# Nanobody variants against a translation elongation factor-like protein

The target is a translation elongation factor-like protein: MEEKLIGKVTHYFTNIGVGVIEITEEILKVGDSIHVKGATTDFEQKIESMQIEHENVEEAKAGQTIGLKTEQSVRENDQVYKIVE

The starting nanobody, numbered sequentially like the target, is: EVQLVESGGGVVQPGRSLRLSCAASGFTLSKSWMSWVRQAPGKGLEWIGDIFPEGDINYNPSLKSLVTISRDDSTNTLYLQMNSLRAEDTAIYYCAKITITGKRLSYLWGKGTLVTVSS

The two are predicted to dock like this:
């Protein structure tokens, strides 16, 4: 069971707890789990919903930027890993 | 077309309860990021709370004891229950669909419903 780097945090809306994540590798789907790691950040969560450009989506690909409600605060440049298997 | 129509507002006496409705059309409410917000006369917007598809609800801490957000997936309707209403709760109440584009939040607003708390 491994983790694969899939992107990084580029922004965080503190008032609603939504992180903006640039997807750089792989495919991320609703139902997947992620691990967010940074200097002050280390937590896992399941993807329950995400948005791209005003729309709720079921998957995100490399080159896309998503909005995601995060279970904890995140910071710009925190690394995001997809938990596989 | 995406539409949000609030209803249930009106004039109520202090201490009473009131439930506001937000009928959504053109999208599935239970799969959307939704919010309740209010604006008192001459004041800015005040966030009340958000509801997410998984059922998580965030409340403004100063209002948490006074309000309850819920939704009915079968009727595509969002609710705001307000209890022990006070004169300072007089405001136009809006539901909103929360969306993002790039690094910006956008809100698709309903028409609003006026609640006046007056003796």
């Amino acid at each position: 069971m491994e983790e694969k780097l899939i992107g990084k945090v580029t922004h965080y809306f503190t008032n609603i707890g939504v992180g903006v994540i640039e997807i750089t590798e792989e495919i991320l789907k609703v139902g997947d789990s992620i691990h967010v790691k940074g200097a002050t950040t280390d937590f896992e969560q399941k993807i329950e919903s995400m948005q791209i450009e005003h729309e709720n989506v079921e998957e995100a690909k490399a080159g896309q930027t998503i909005g995601l409600k995060t279970e904890q605060s995140v910071r710009e440049n925190d690394q995001v890993y997809k938990i596989v298997e | 077309e995406v539409q949000l129509v609030e209803s249930g507002g009106g004039v109520v006496q202090p201490g009473r309860s009131l439930r506001l409705s937000c009928a959504a059309s053109g999208f599935t409410l239970s799969k959307s990021w939704m919010s309740w917000v209010r604006q008192a006369p001459g004041k800015g917007l005040e966030w009340i709370g958000d509801i997410f598809p998984e059922g998580d609800i965030n409340y403004n801490p100063s209002l948490k004891s006074l309000v309850t957000i819920s939704r009915d997936d079968s009727t595509n309707t969002l609710y705001l229950q307000m209890n022990s209403l006070r004169a300072e709760d007089t405001a136009i109440y809006y539901c909103a669909k929360i969306t993002i584009t790039g690094k910006r939040l956008s809100y698709l607003w309903g028409k609003g419903t006026l609640v006046t708390v007056s003796s």

All structures and binding effects here are computed, not measured.

The first variant makes the binder swaps I98Q and L105R in CDR3. Both original side chains rest on target I16, and L105 also meets target F13. The pair appears to impair predicted binding, so the start remains the baseline. No reliable pose emerges, but polar groups plausibly suit this hydrophobic patch poorly.

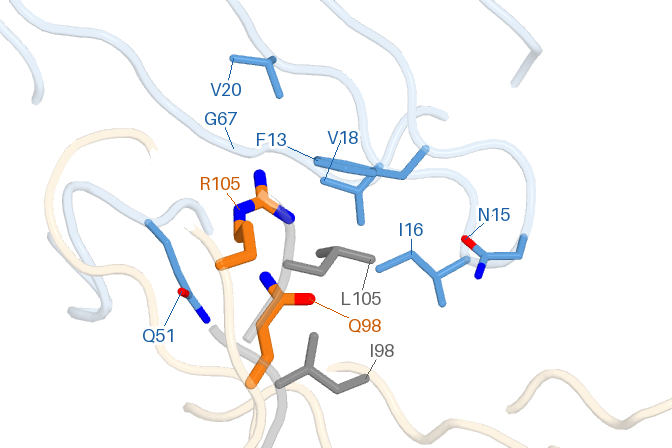
I98Q and L105R overlaid on the earlier pose, with old side chains gray, new ones orange, and target residues including F13 and I16 blue. Throughout, dashed lines are the polar contacts of just the one model drawn; some don't hold up in repeat predictions, and the text doesn't count them.

T101S removes a methyl group from a CDR3 threonine that hydrogen-bonds to target E53 and lies against H54. The computed verdict is improved binding, and T101S enters the baseline. Serine keeps the bond and packs against both residues, while binder I100 gains contact with target Q51. The smaller side chain may let the loop settle closer.

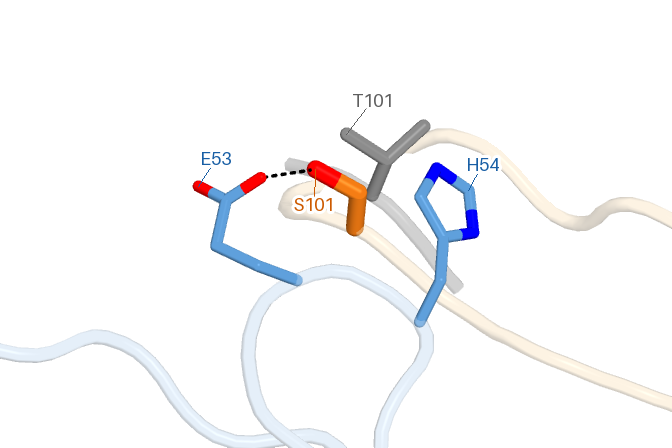
T101S beside target E53 and H54.

K31S in CDR1 comes with D56Q in CDR2. The K31 backbone hydrogen-bonds to target N56, and D56 forms a salt bridge with target K69. The prediction reads as probably no real difference in affinity, and neither swap is kept. Serine preserves the backbone bond, and glutamine still touches K69, suggesting that the salt bridge is dispensable.

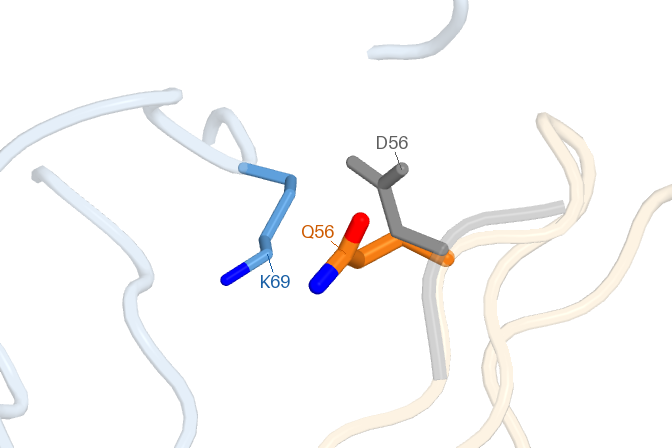
D56Q beside target K69.

Next come W33H and K103M. In CDR1, W33 covers target V18, M50, Q51, G67 and L68 and hydrogen-bonds to S49, while K103 in CDR3 lies along target T10 and H11. The pair is predicted to be strongly unfavorable for binding and is dropped. The variant cannot be placed confidently. Histidine may be too small to replace the indole, though either swap could contribute.

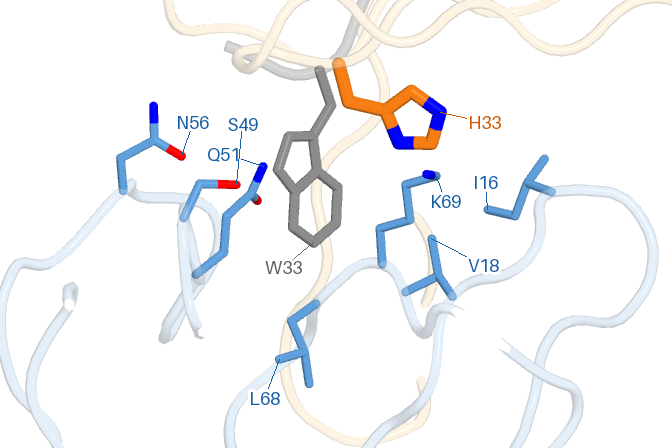
W33H with target V18, S49, Q51 and L68.

E54R reverses a CDR2 charge next to target E48, and L105M replaces the leucine on target F13 and I16. Together they appear to weaken modelled binding, so the baseline stands. Arginine forms a salt bridge with E48 and methionine keeps the leucine's partners, but binder I100 trades its packing against target Q51 and G67 for V18. That shift may outweigh the new charge pair.

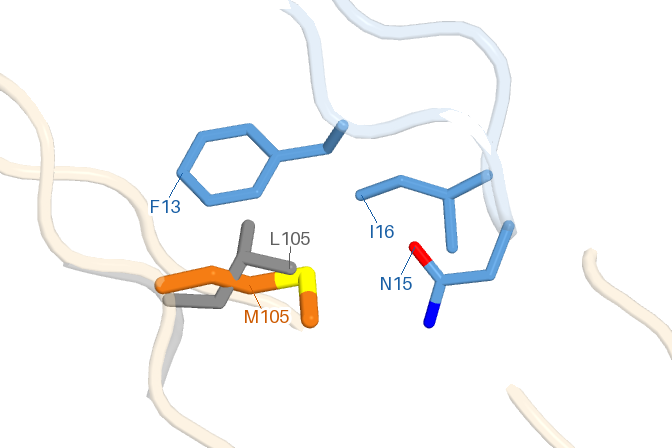
L105M with target F13, N15 and I16.

W33I replaces the tryptophan spanning target V18, Q51 and their neighbors, while S101T restores threonine beside target E53 and H54. The computed verdict is sharply reduced binding, and both are discarded. There is no dependable pose. Undoing the serine probably costs something, and isoleucine cannot supply the indole's flat face or its hydrogen bond.

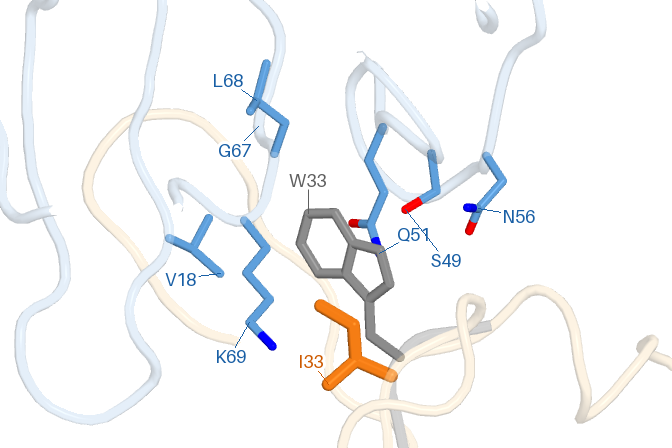
W33I with target V18, S49, Q51 and G67.

I100L and K103R are conservative CDR3 swaps. I100 touches target F13, Q51 and G67 and makes backbone hydrogen bonds to Q51 and H54, while K103 meets target T10 and H11. The prediction reads as a probable loss in affinity, leaving the baseline as it is. Leucine adds a backbone bond to target E53 but stops packing against Q51, and arginine loses T10. Side-chain shape may matter more here than the extra bond.

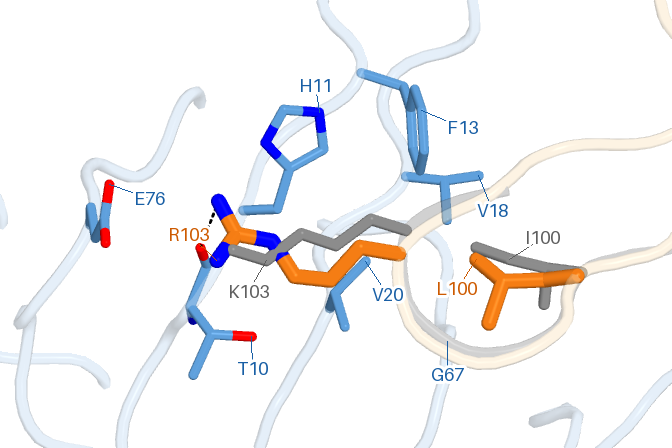
I100L and K103R with target T10, H11, F13 and G67.

D50Y and L105Y put tyrosines around target I16, which both D50 in CDR2 and L105 touch, the latter along with target F13. The combination is unfavorable for predicted binding and is set aside. Those contacts persist and Y105 hydrogen-bonds to target N15, yet binder I100 moves from target G67 to V18. The larger rings may nudge CDR3 out of position.

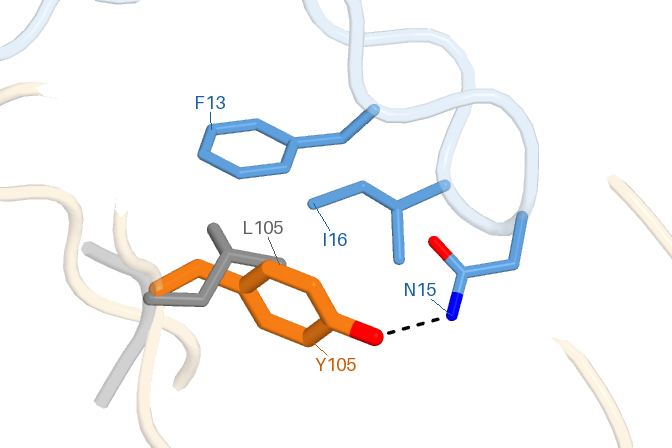
L105Y with target F13, N15 and I16.

F52I removes a CDR2 ring that sits on target V18 and K69, and K103T shortens the side chain reaching target T10 and H11. The swaps appear to impair predicted binding severely, and neither is retained. No trustworthy pose results. Short, branched residues may fail to span these gaps, but the two effects cannot be separated.

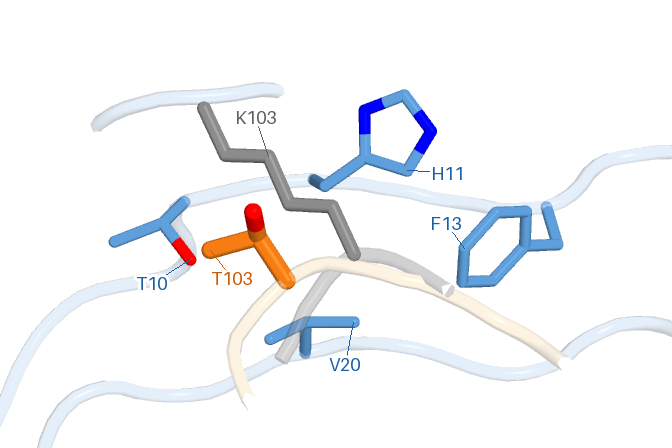
K103T with target T10, H11, F13 and V20.

I98W and T99L change adjacent CDR3 residues. The I98 backbone bonds to target Q51, and T99 both touches and hydrogen-bonds to target H54. The computed verdict is greatly reduced binding, so the baseline holds. With no credible pose, the likely causes are crowding by tryptophan, loss of the threonine hydroxyl, or both.

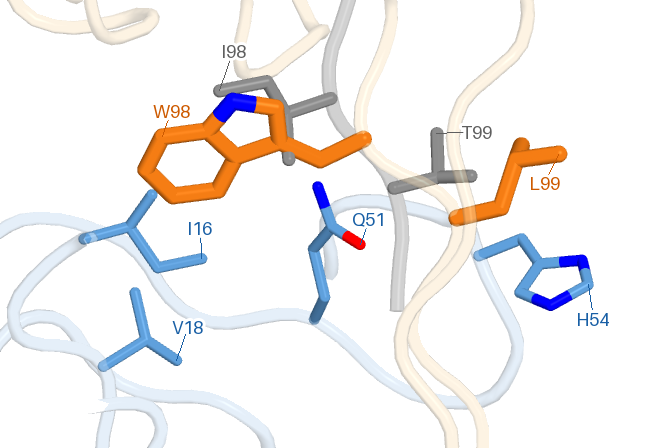
I98W and T99L with target I16, V18, Q51 and H54.

S32Y alone enlarges a CDR1 serine that only grazes target N56. The prediction points to a probable loss in affinity, and the baseline is unchanged. Tyrosine hydrogen-bonds to target E55, and binder framework residue W47 meets target N15 and I16. Binder E54 now lies close to the like-charged target E48, but these contacts do not clearly explain the loss.

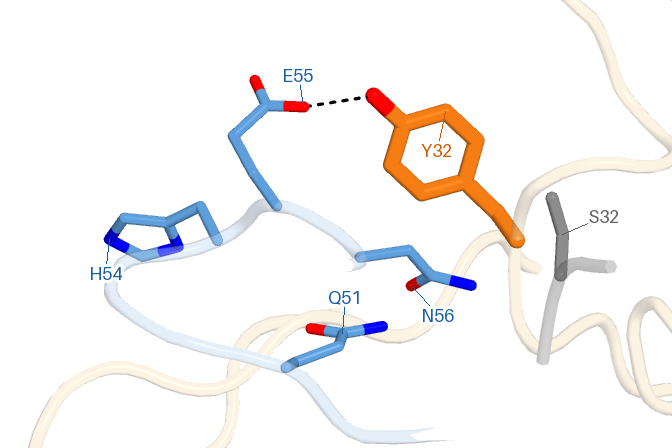
S32Y with target Q51, H54, E55 and N56.

Y107F takes the hydroxyl off a CDR3 tyrosine that just brushes target I16. The swap is about neutral for predicted binding and is not adopted. Phenylalanine makes no lasting target contact, consistent with a position at the margin of the interface.

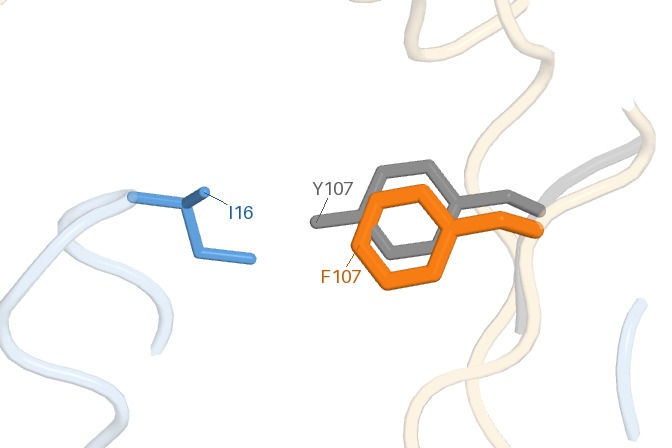
Y107F near target I16.

D50L and E54D alter two CDR2 acids, which lie against target I16 and E48 respectively. The pair appears to improve modelled binding and joins the baseline. Leucine gives I16 a hydrophobic partner, and D54 forms a salt bridge with target K69 while remaining near E48. Binder W47 gains target N15 and I16, although S101 loses its bond to target E53 and K103 leaves target T10. Either swap could account for the gain.

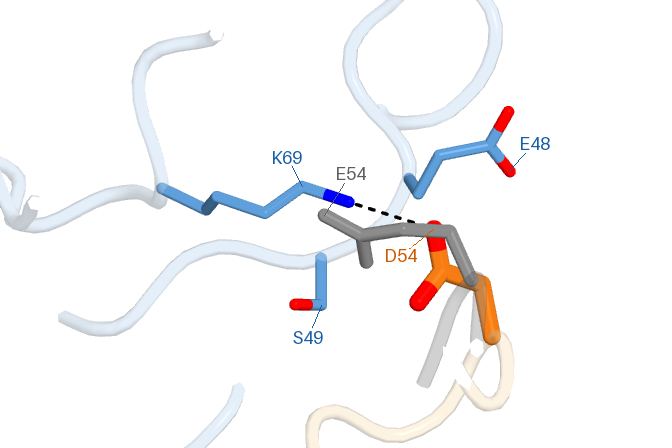
E54D with target E48, S49 and K69.

W33S shrinks the CDR1 tryptophan lying across target V18, Q51 and G67, and I98Y enlarges the CDR3 residue whose backbone bonds to target Q51. The computed verdict is much weaker binding, and the baseline stays in place. The model finds no convincing pose. Serine probably leaves the indole's site uncovered, and tyrosine may crowd the base of CDR3, though their shares are unknown.

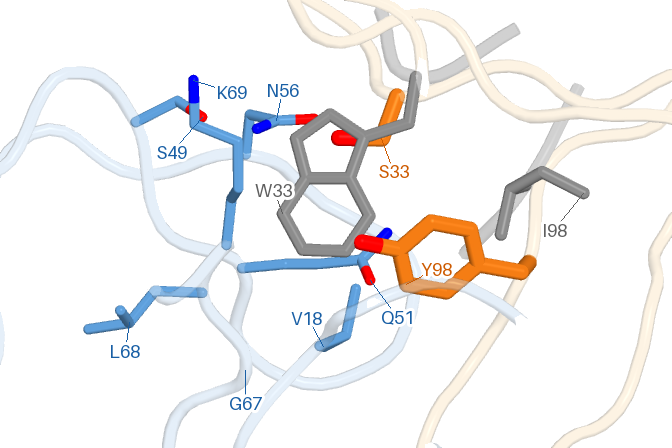
W33S and I98Y with target V18, S49, Q51 and G67.

S32Y now comes with D54E, replacing the serine at the edge of target N56 and the aspartate paired with target K69. The prediction reads as a probable gain in affinity, and both are carried forward. Y32 bonds to target E55, E54 trades the salt bridge for a bond to target S49, and S101 regains its bond to target E53. Binder K31 and W33 lose their hydrogen bonds. This design differs from the lone S32Y variant only by D50L, so leucine helps in this setting, probably by removing a charge from beside target I16.

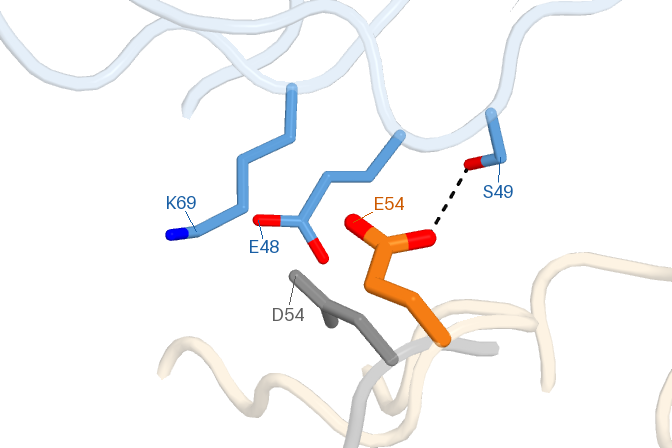
D54E with target E48, S49 and K69.

W33Y and T99H replace the tryptophan on target V18, Q51 and G67 and the threonine that touches target Q51 and hydrogen-bonds to H54. The pair is strongly unfavorable for predicted binding and is not kept. Tyrosine stays on V18 and Q51 and bonds to the G67 backbone, while histidine touches H54 without bonding to it. Binder I98 and I100 both lose their backbone bonds to target Q51, which may cost more than a new salt bridge from binder K103 to target E76 can repay.

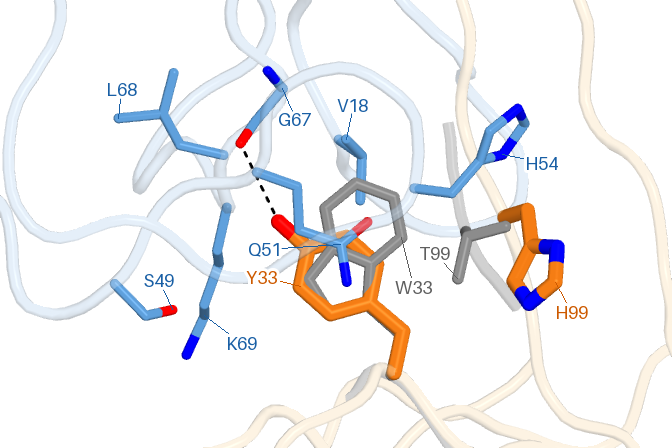
W33Y and T99H with target V18, Q51, H54 and G67.

G102V gives a side chain to a CDR3 glycine that skims target V20, E53 and T65, and L105Y replaces the leucine on target F13 and I16. Together they appear to impair modelled binding greatly, so the baseline is unchanged. Valine makes only glancing contact with target H11 and V20, and tyrosine again bonds to target N15. Binder S101 comes away from target E53, and T99 from target Q51, suggesting that the loop may need glycine's flexibility to hold its shape.

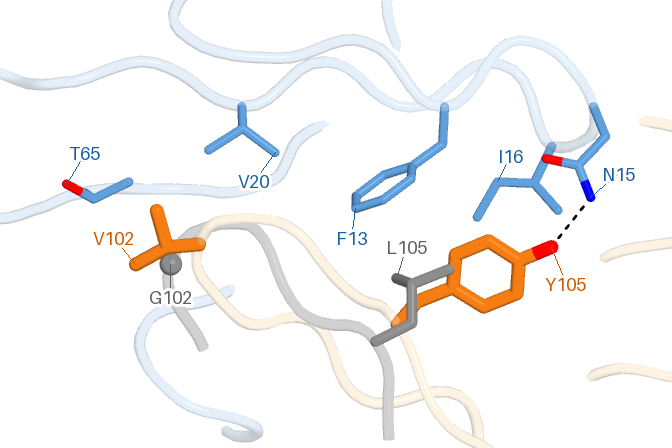
G102V and L105Y with target F13, N15, I16, V20 and T65.

The best design overall carries S32Y, D50L and T101S, and its predicted binding is far better than the start's: EVQLVESGGGVVQPGRSLRLSCAASGFTLSKYWMSWVRQAPGKGLEWIGLIFPEGDINYNPSLKSLVTISRDDSTNTLYLQMNSLRAEDTAIYYCAKITISGKRLSYLWGKGTLVTVSS

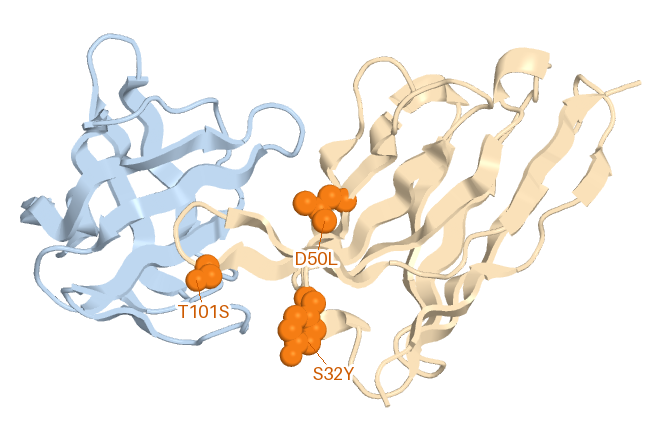
The whole final complex, with the target pale blue, the binder pale orange, and the side chains that differ from the start as orange spheres.

The predictions favor a binder that covers target V18 with aromatic rings, tryptophan at 33 and phenylalanine at 52. Every variant replacing either fares much worse, although each carries a second swap. Around target F13 and I16 they favor medium-sized hydrophobic side chains: leucine at binder positions 50 and 105 and isoleucine at 100. Along target Q51 to H54 they favor a close-fitting CDR3, with backbone bonds from binder I98 and I100, small hydroxyl side chains at 99 and 101, serine in particular at 101, and probably glycine at 102.

The edges look more tolerant. Binder positions 31, 56 and 107 accept the swaps tried with little predicted effect, and tyrosine at 32 appears in a gain only alongside L50. The changes to avoid are smaller residues at 33 or 52, bulky rings at 98 or 105, and polar or charged groups against target I16. A new salt bridge or hydrogen bond does not rescue predicted binding in the variants where CDR3 loses its existing contacts.